The target was bacterial 5-formyltetrahydrofolate cyclo-ligase.

Target sequence: MRDEGLVPAITTKQKLRRHFRQLRREQSCLFPAIRAAVEADMEAAHRPLSSDQMIGIYWPLADEVDLRALRQQGPVALPVADGQGGLVYRHWAVDSENAQILKPDGCGIPAPAEGRTLRPEQLACLLVPALAIDRQGVRLGYGGGYYDRLRQQTPWRAVRALAVLSSACITDTPLPRDPWDIPFDGWISEQGPGRPQGTTAS

Starting nanobody (VHH), numbered sequentially along the chain: QLQLVESGGGLVQAGGSLRLSCTASGSVKGEGWFRQGPGKEREFVAYIYVGDGRTYYADSVKGRFTISRDNAKNTLYLQMNSLKSEDTAVYYCAAIDEDSPTKLVWGKGTRVTVSS

A model of the two together, with the target as the first chain:
Amino acid sequence: MRDEGLVPAITTKQKLRRHFRQLRREQSCLFPAIRAAVEADMEAAHRPLSSDQMIGIYWPLADEVDLRALRQQGPVALPVADGQGGLVYRHWAVDSENAQILKPDGCGIPAPAEGRTLRPEQLACLLVPALAIDRQGVRLGYGGGYYDRLRQQTPWRAVRALAVLSSACITDTPLPRDPWDIPFDGWISEQGPGRPQGTTAS
Amino acid sequence: QLQLVESGGGLVQAGGSLRLSCTASGSVKGEGWFRQGPGKEREFVAYIYVGDGRTYYADSVKGRFTISRDNAKNTLYLQMNSLKSEDTAVYYCAAIDEDSPTKLVWGKGTRVTVSS
């Protein structure tokens, strides 16, 4: 806590992260409504999938919307972090007695231990947790830069990326944007899907 | 300030029905019903979003409860059918104020008691 003494952009992002973490916690009663909105949007916007496509979800941390039930609607993938800034996606299979082992990835988050790394065209969209998003699609995440680095790769940039968060964390105040922050294609909240101003849907 | 007033709570036998109402004093972006049973945390029941009017329900109430809205009366409804003893709770209306969308505004609640 005391190591946060520096002033410029790092301090600003840390203050914003603290603020939006608290705001998200205060809105946690809405998480079931957000999950229902995501489930409805995935059913309406992403049917039918091709036979080799799936939806990228995430393993929920504390104070994140739990999307694991989407597995019951169709195939999903989980991100697998290498601990060094790299991120891949692997299928999270529903039923296999011997293949259903999730193990901590390089960031300590449960992820599929086995299976092929998915190509970006196999992802119909990526559902990504966020502390905040602004009206231009700039996402405030946890600071590791994993999604930003993934999306700097041109094939992954083409995959539709949607932030999942409460509407209270969709801010009219522009968020700080580093050169590598690729704006998201939209978001889903308890108010349903939204998209950035002045941006064409992908 | 946006204010929400719930009504329609009461005592009902298991298997019975009740309809809750919530009237808002100003413009809202979205509205929902939540409930808090004895010794439990407040939990989500149903939500209706203003965009295309889609509705969302907790699994425990799907098929039994219906959320709806009368836009002319600025009133939210919850039709509760096939009530069970575990539906006993204080039911709260909640709304996102169009003018202050970073806060969820709560009503004072209306009590529903389902007797077996």
């Amino acid at each position: 806590m005391r190591d946060e003494g520096l002033v410029p952009a790092i301090t600003t992002k840390q203050k914003l992260r603290r603020h939006f973490r608290q705001l998200r916690r205060e809105q946690s009663c809405l998480f079931p409504a957000i999950r229902a909105a995501v489930e409805a949007d995935m059913e309406a916007a992403h049917r039918p999938l091709s036979s080799d496509q799936m939806i990228g979800i995430y393993w929920p941390l504390a104070d994140e919307v739990d999307l694991r039930a989407l597995r019951q609607q169709g195939p999903v993938a989980l991100p697998v972090a290498d601990g060094q800034g790299g991120l891949v996606y692997r299928h999270w299979a529903v039923d296999s007695e011997n293949a259903q082992i999730l193990k901590p990835d390089g960031c300590g988050i449960p992820a599929p231990a086995e299976g092929r790394t998915l190509r970006p065209e196999q992802l119909a969209c990526l559902l990504v947790p966020a502390l905040a998003i602004d009206r231009q699609g700039v996402r405030l995440g946890y600071g590791g830069g994993y999604y930003d680095r993934l999306r700097q790769q041109t094939p992954w940039r083409a995959v539709r990326a949607l932030a999942v968060l409460s509407s209270a964390c969709i801010t009219d105040t522009p968020l700080p944007r580093d050169p590598w922050d690729i704006p998201f294609d939209g978001w889903i909240s308890e108010q349903g899907p939204g998209r950035p101003q002045g941006t064409t849907a992908s | 300030q946006l204010q929400l007033v719930e009504s329609g709570g009461g005592l009902v036998q298991a298997g019975g029905s009740l309809r809750l109402s919530c009237t808002a004093s100003g413009s809202v972006k979205g509205e929902g019903w939540f409930r808090q049973g004895p010794g439990k945390e407040r939990e989500f029941v149903a939500y209706i979003y203003v965009g295309d009017g889609r509705t969302y329900y907790a699994d425990s109430v799907k098929g039994r409860f219906t959320i709806s809205r009368d836009n002319a009366k600025n009133t939210l409804y919850l039709q509760m059918n096939s009530l069970k003893s575990e539906d006993t709770a204080v039911y709260y209306c909640a709304a996102i104020d169009e003018d202050s969308p970073t806060k969820l505004v709560w009503g004072k609640g209306t009590r529903v008691t389902v007797s077996s």

All structures here were modeled, so every effect on binding is a prediction rather than a measurement.

The first variant, Y56E, was a poorer predicted binder than the starting design, which remained the baseline. The nanobody's Tyr56, at the edge of CDR2, had rested against Ala36, Ala37 and Ala40 on a target helix. The variant could not be placed reliably on the target, possibly because alanines offer a charged carboxylate nothing in return for the water it must shed.

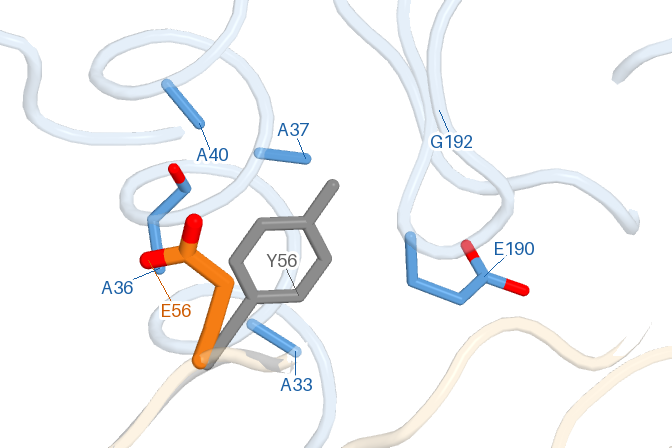
Y56E laid onto the baseline pose near target Ala36, Ala37 and Ala40, with the old side chain gray, the new one orange and target residues blue. Throughout, dashed lines are the polar contacts of just the one model drawn; the text goes by what most predictions agree on, which may be fewer bonds.

Pairing R54K with Y56E gave a predicted loss. The binder's Arg54, in CDR2, had made no persistent contact with the target, and exchanging it for lysine kept the positive charge. That swap did not rescue the glutamate, and the binding geometry was again uncertain.

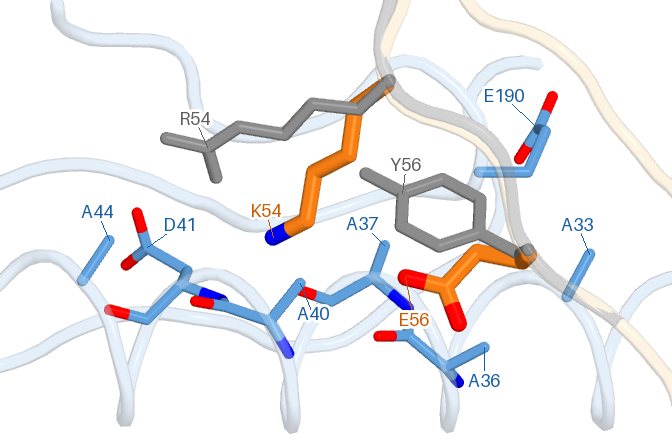
R54K and Y56E laid onto the baseline pose, with target Ala36, Ala37, Ala40 and Asp41.

With Y49R, in CDR2, predicted affinity rose sharply, and this variant became the baseline. Tyr49 had packed against Gln191 in a target loop. Arginine kept that packing and added a hydrogen bond to the Gln191 backbone, a task suited to its long reach and donor-rich guanidinium group. Nearby, the binder's Tyr47 gained a contact with target Leu30 and its own hydrogen bond to Gln191, while Tyr56 lost touch with target Ala40. The benefit probably came from this wider adjustment as well as from arginine's new bond.

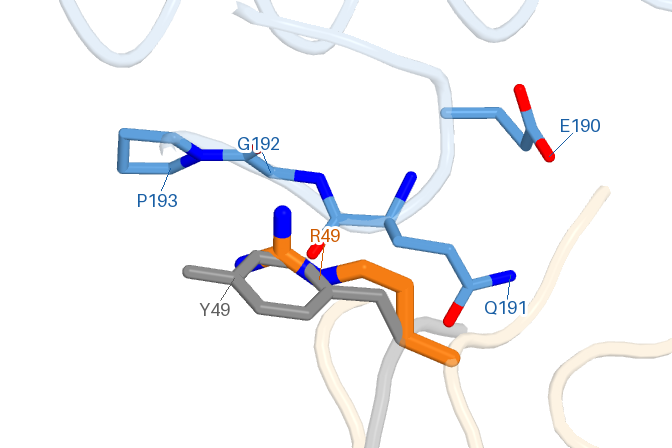
Y49R beside target Glu190, Gln191, Gly192 and Pro193.

Y47H was predicted to destabilize the complex greatly. At the start of CDR2, Tyr47 had bridged the target's helical Leu30 and Ala33 and its loop residue Glu190 while hydrogen bonding to Gln191. No dependable pose emerged with histidine, whose smaller, more polar ring may have been unable to span these surfaces.

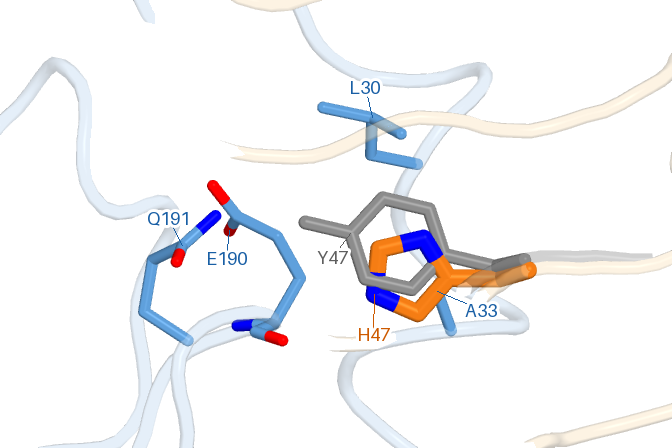
Y47H laid onto the baseline pose among target Leu30, Ala33, Glu190 and Gln191.

The variant combining G30S and Y56W was a much poorer predicted binder. In the baseline, Gly30 of CDR1 had only grazed target Gln191, and Tyr56 had lain against target Ala36 and Ala37. Both mutations added bulk, so crowding was plausible, but the model was too uncertain to show it, and this pair alone could not assign blame.

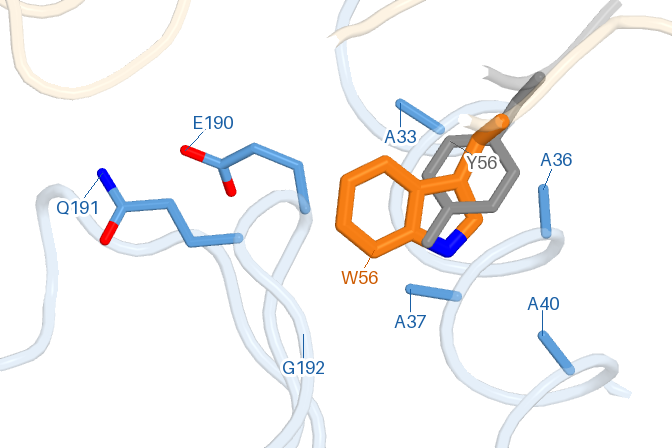
Y56W near target Ala33, Ala36, Ala37 and Ala40.

R49W brought a large predicted loss. The binder's Arg49 had both packed against target Gln191 and bonded to its backbone, whereas the tryptophan variant found no convincing placement. With tyrosine and tryptophan both ranking far below arginine, this site seemed to prefer a flexible, positively charged donor to a rigid ring.

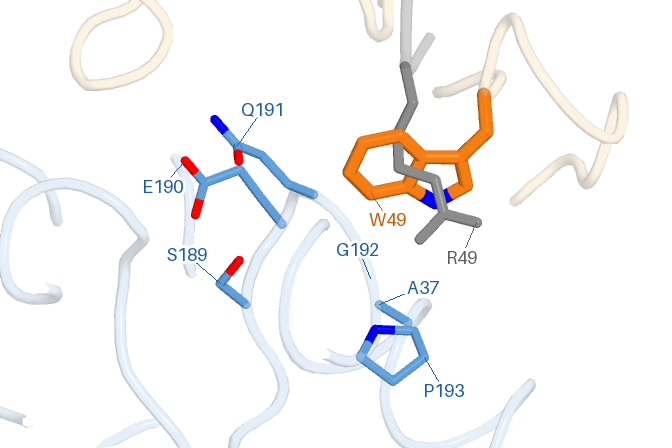
R49W beside target Glu190, Gln191 and Gly192.

Predicted affinity fell steeply with T102W, in CDR3. Thr102 had nestled against target Leu23 while its backbone hydrogen bonded to target Gln27. Tryptophan preserved the backbone bond but lost the Leu23 contact, suggesting that the indole could not settle where the compact threonine had. A larger hydrophobic side chain does not automatically pack better.

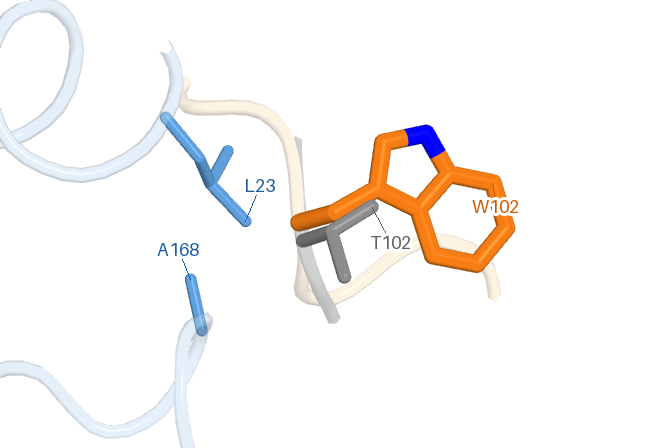
T102W with target Leu23 and Ala168.

T102G, at the same position, made a far poorer predicted binder. Glycine only brushed target Gln27 and Ala168, giving up both the Leu23 packing and the backbone bond, and the binder's Tyr47 also lost its contact with target Leu30. Removing the side chain may have loosened CDR3, which would explain why even a main-chain interaction disappeared.

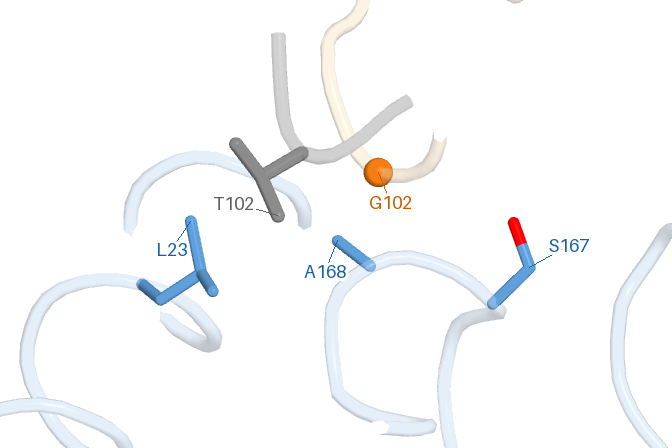
T102G with target Leu23, Ser167 and Ala168.

Together, Y47D and L104I were predicted to destabilize the complex severely. Tyr47 and the CDR3 residue Leu104 had both leaned on target Leu30, and the variant had no trustworthy pose. Aspartate might have been repelled by target Glu190 while offering little packing surface, and isoleucine's different branching might have fitted poorly. Their effects could not be separated.

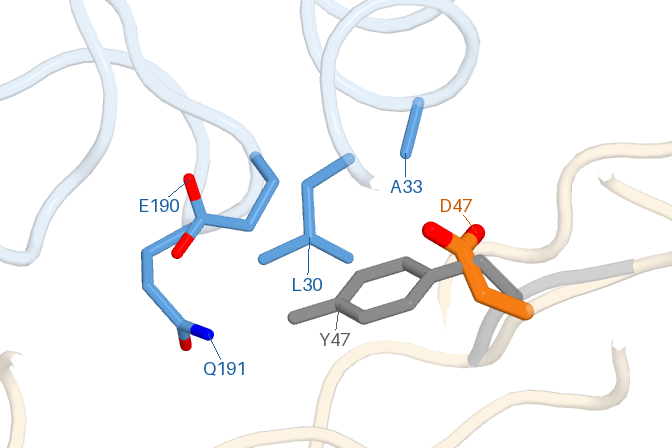
Y47D laid onto the baseline pose near target Leu30, Ala33, Glu190 and Gln191.

G30Q produced a large predicted loss. The binder's Gly30 had made only glancing contact with target Gln191, so there was little direct interaction to lose, and the uncertain glutamine model offered no explanation. Glycine may have mattered for the space it left or the backbone shape it allowed.

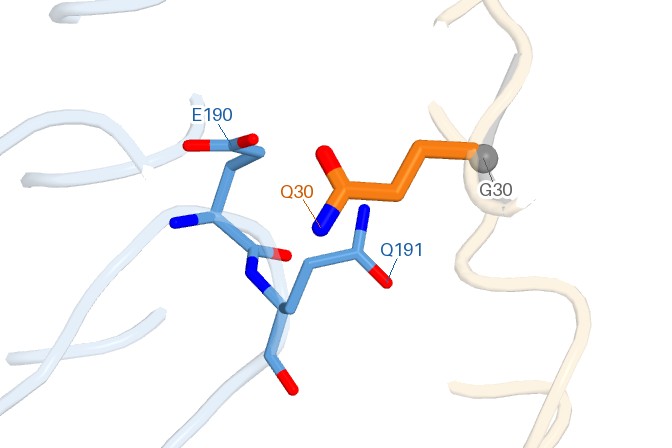
G30Q laid onto the baseline pose beside target Glu190 and Gln191.

With Y47I, predicted affinity fell far below the baseline. The nanobody could no longer be positioned with confidence. Isoleucine is hydrophobic, but it lacks tyrosine's flat ring and has no side-chain group to hydrogen bond with target Gln191. Hydrophobicity alone was apparently insufficient at this partly polar site.

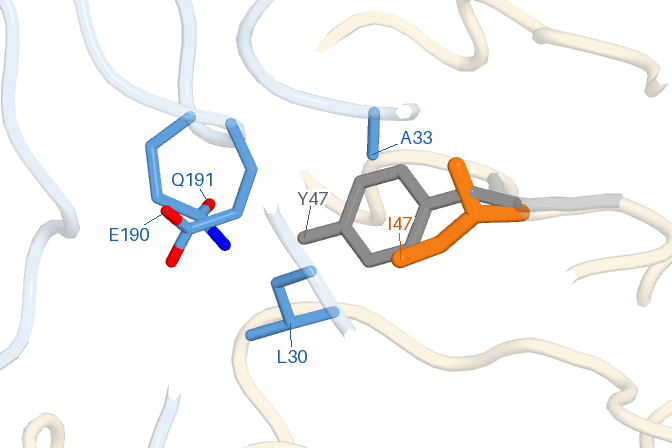
Y47I laid onto the baseline pose among target Leu30, Ala33, Glu190 and Gln191.

The L104K variant was a much poorer predicted binder. The binder's Leu104 had met target Leu30 in a simple hydrophobic contact, while lysine left the binding mode unresolved. Pressing a charged amino group against a leucine would likely cost hydration without providing a polar partner.

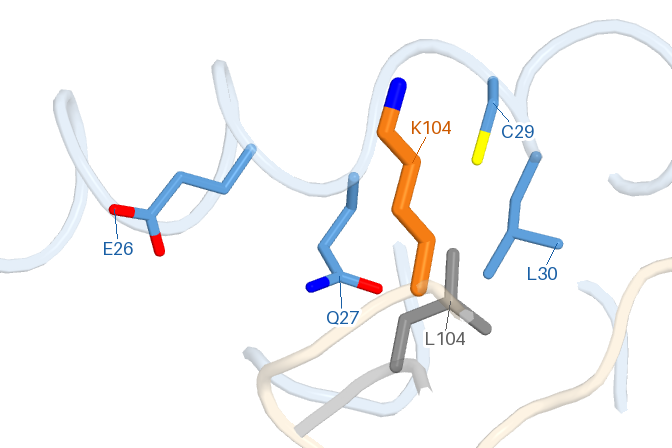
L104K near target Glu26, Gln27, Cys29 and Leu30.

Combining K103R with L104Y led to a heavy predicted loss. The binder's Lys103 had scarcely reached target Gln27, whereas Leu104 had sat against target Leu30. An oversized tyrosine was therefore a reasonable suspect, but with no reliable pose and neither mutation tested alone, arginine could not be excluded.

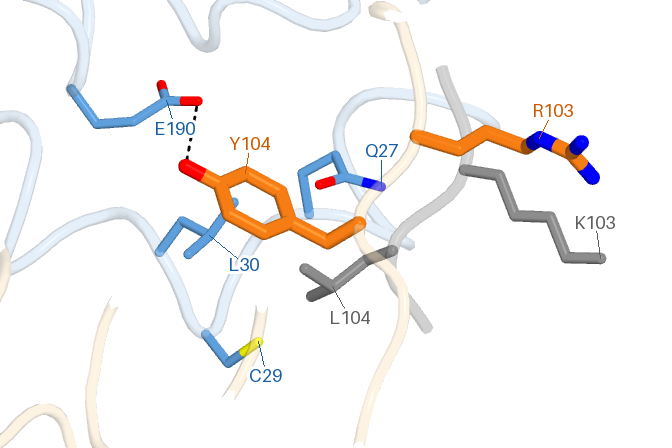
K103R and L104Y with target Gln27, Cys29, Leu30 and Glu190.

G30S on its own was predicted to destabilize the complex strongly. In place of glycine's faint contact with target Gln191, no clear arrangement emerged. Even a small side chain thus seemed to violate a constraint on space or backbone shape. This mutation could also have accounted for the earlier loss with G30S and Y56W, leaving the tryptophan's own effect unknown.

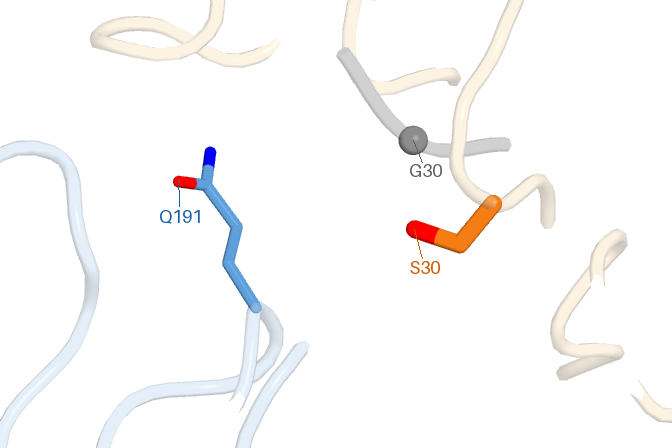
G30S beside target Gln191.

Predicted affinity fell sharply with T102I. The binder's Thr102 had engaged target Leu23 and Gln27, but the isoleucine variant could not be seated convincingly. Isoleucine shares threonine's branching, yet is larger and has no hydroxyl. Taken with tryptophan and glycine, it suggested a need for threonine's particular size and perhaps its polarity.

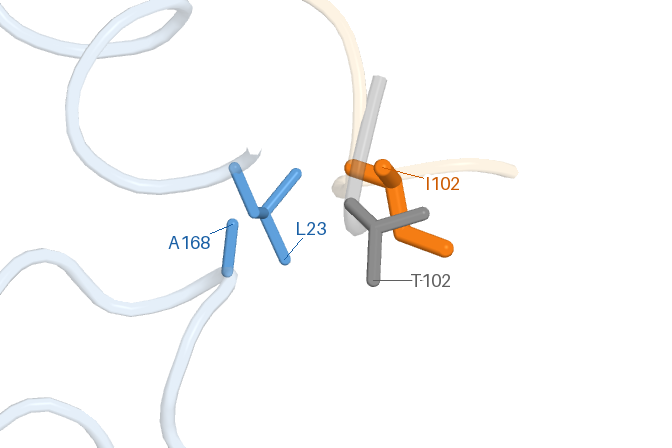
T102I with target Leu23 and Ala168.

E98G, in CDR3, gave a predicted gain and joined Y49R in the baseline. Neither glutamate nor glycine touched the target consistently, so the contacts did not explain the result. Removing a negative charge or freeing the loop's backbone may have helped indirectly.

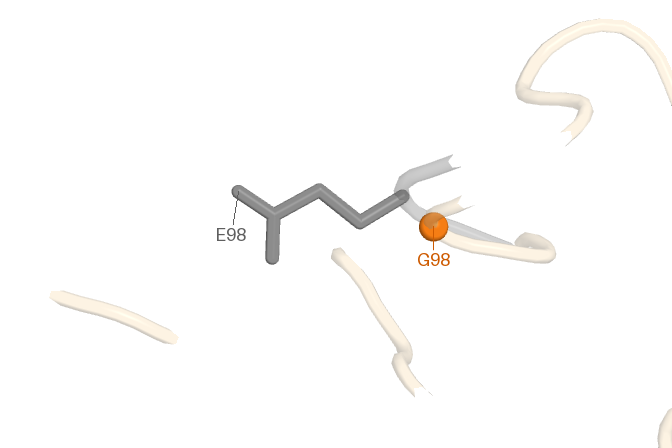
E98G, with no target residue close enough to be drawn.

The variant carrying Y56S and S100N was a better predicted binder, and both mutations entered the baseline. Where Tyr56 had packed against target Ala36 and Ala37, serine only skimmed Ala33 and Ala36. Position 100, in CDR3, had no lasting target contact before or after. No new interaction accounted for the gain, and neither mutation could be credited alone. Still, the ring at position 56 was dispensable here, hinting that Y56E had suffered more from its charge than from lost packing.

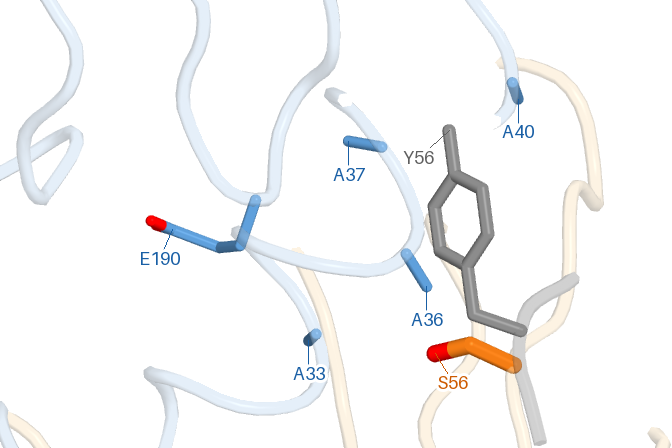
Y56S near target Ala33, Ala36, Ala37 and Ala40.

Y47T caused a large predicted loss against this baseline. Threonine retained a hydroxyl but was probably too short to reach target Gln191 while covering Leu30, Ala33 and Glu190, as the binder's Tyr47 had. Like histidine and isoleucine, it yielded no credible pose.

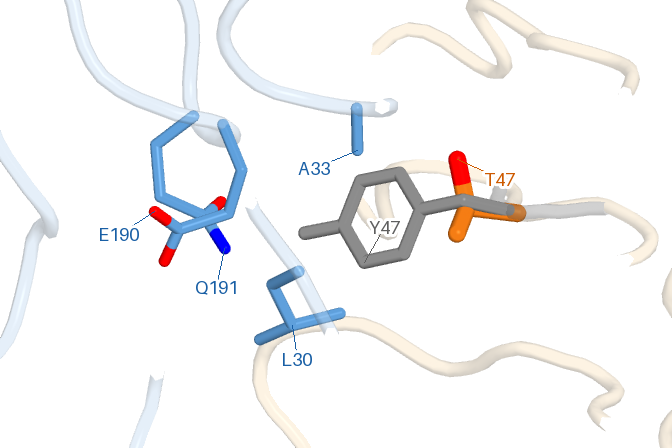
Y47T laid onto the baseline pose among target Leu30, Ala33, Glu190 and Gln191.

The best design overall carried Y49R, Y56S, E98G and S100N, and was a far better predicted binder than the start, with a confidently modeled interface.

Final sequence: QLQLVESGGGLVQAGGSLRLSCTASGSVKGEGWFRQGPGKEREFVAYIRVGDGRTSYADSVKGRFTISRDNAKNTLYLQMNSLKSEDTAVYYCAAIDGDNPTKLVWGKGTRVTVSS

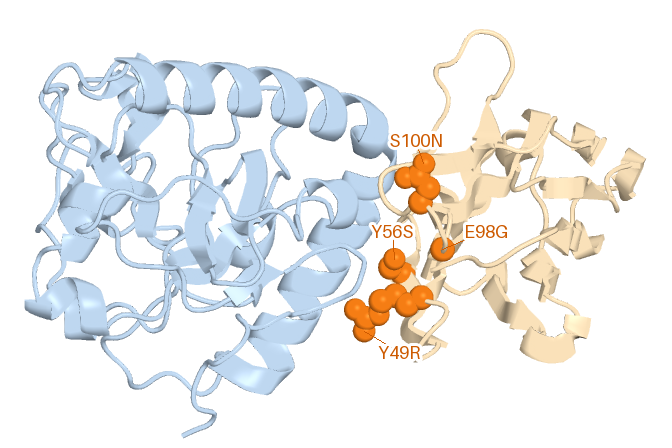
The whole final complex, with the target pale blue, the binder pale orange and the side chains that differ from the start as orange spheres.

The predictions favored a binder that combined hydrophobic packing on the target's helices with hydrogen bonds to its Gln191 loop. Position 47 called for tyrosine, which covered target Leu30, Ala33 and Glu190 and bonded to Gln191. Position 49 did best with arginine, lying along target Glu190 and Gln191 and bonding to the latter's backbone. In CDR3, compact Thr102 fitted against target Leu23 and Ala168 with its backbone bonded to Gln27, and aliphatic Leu104 suited target Leu30. Other hydrophobic binder residues, never varied, completed the interface: Phe34 and Trp106 on target Cys29, Phe44 on Pro32 and Ala33, and Ile96 on Leu30 and Glu190.

The predictions also favored glycine at binder positions 30 and 98, and Ser56 paired with Asn100. They argued against shrinking Tyr47, placing an aromatic ring at 49, enlarging or removing the side chain at 102, adding one at 30, or setting a charge against nonpolar target surfaces, as with glutamate at 56 or lysine at 104.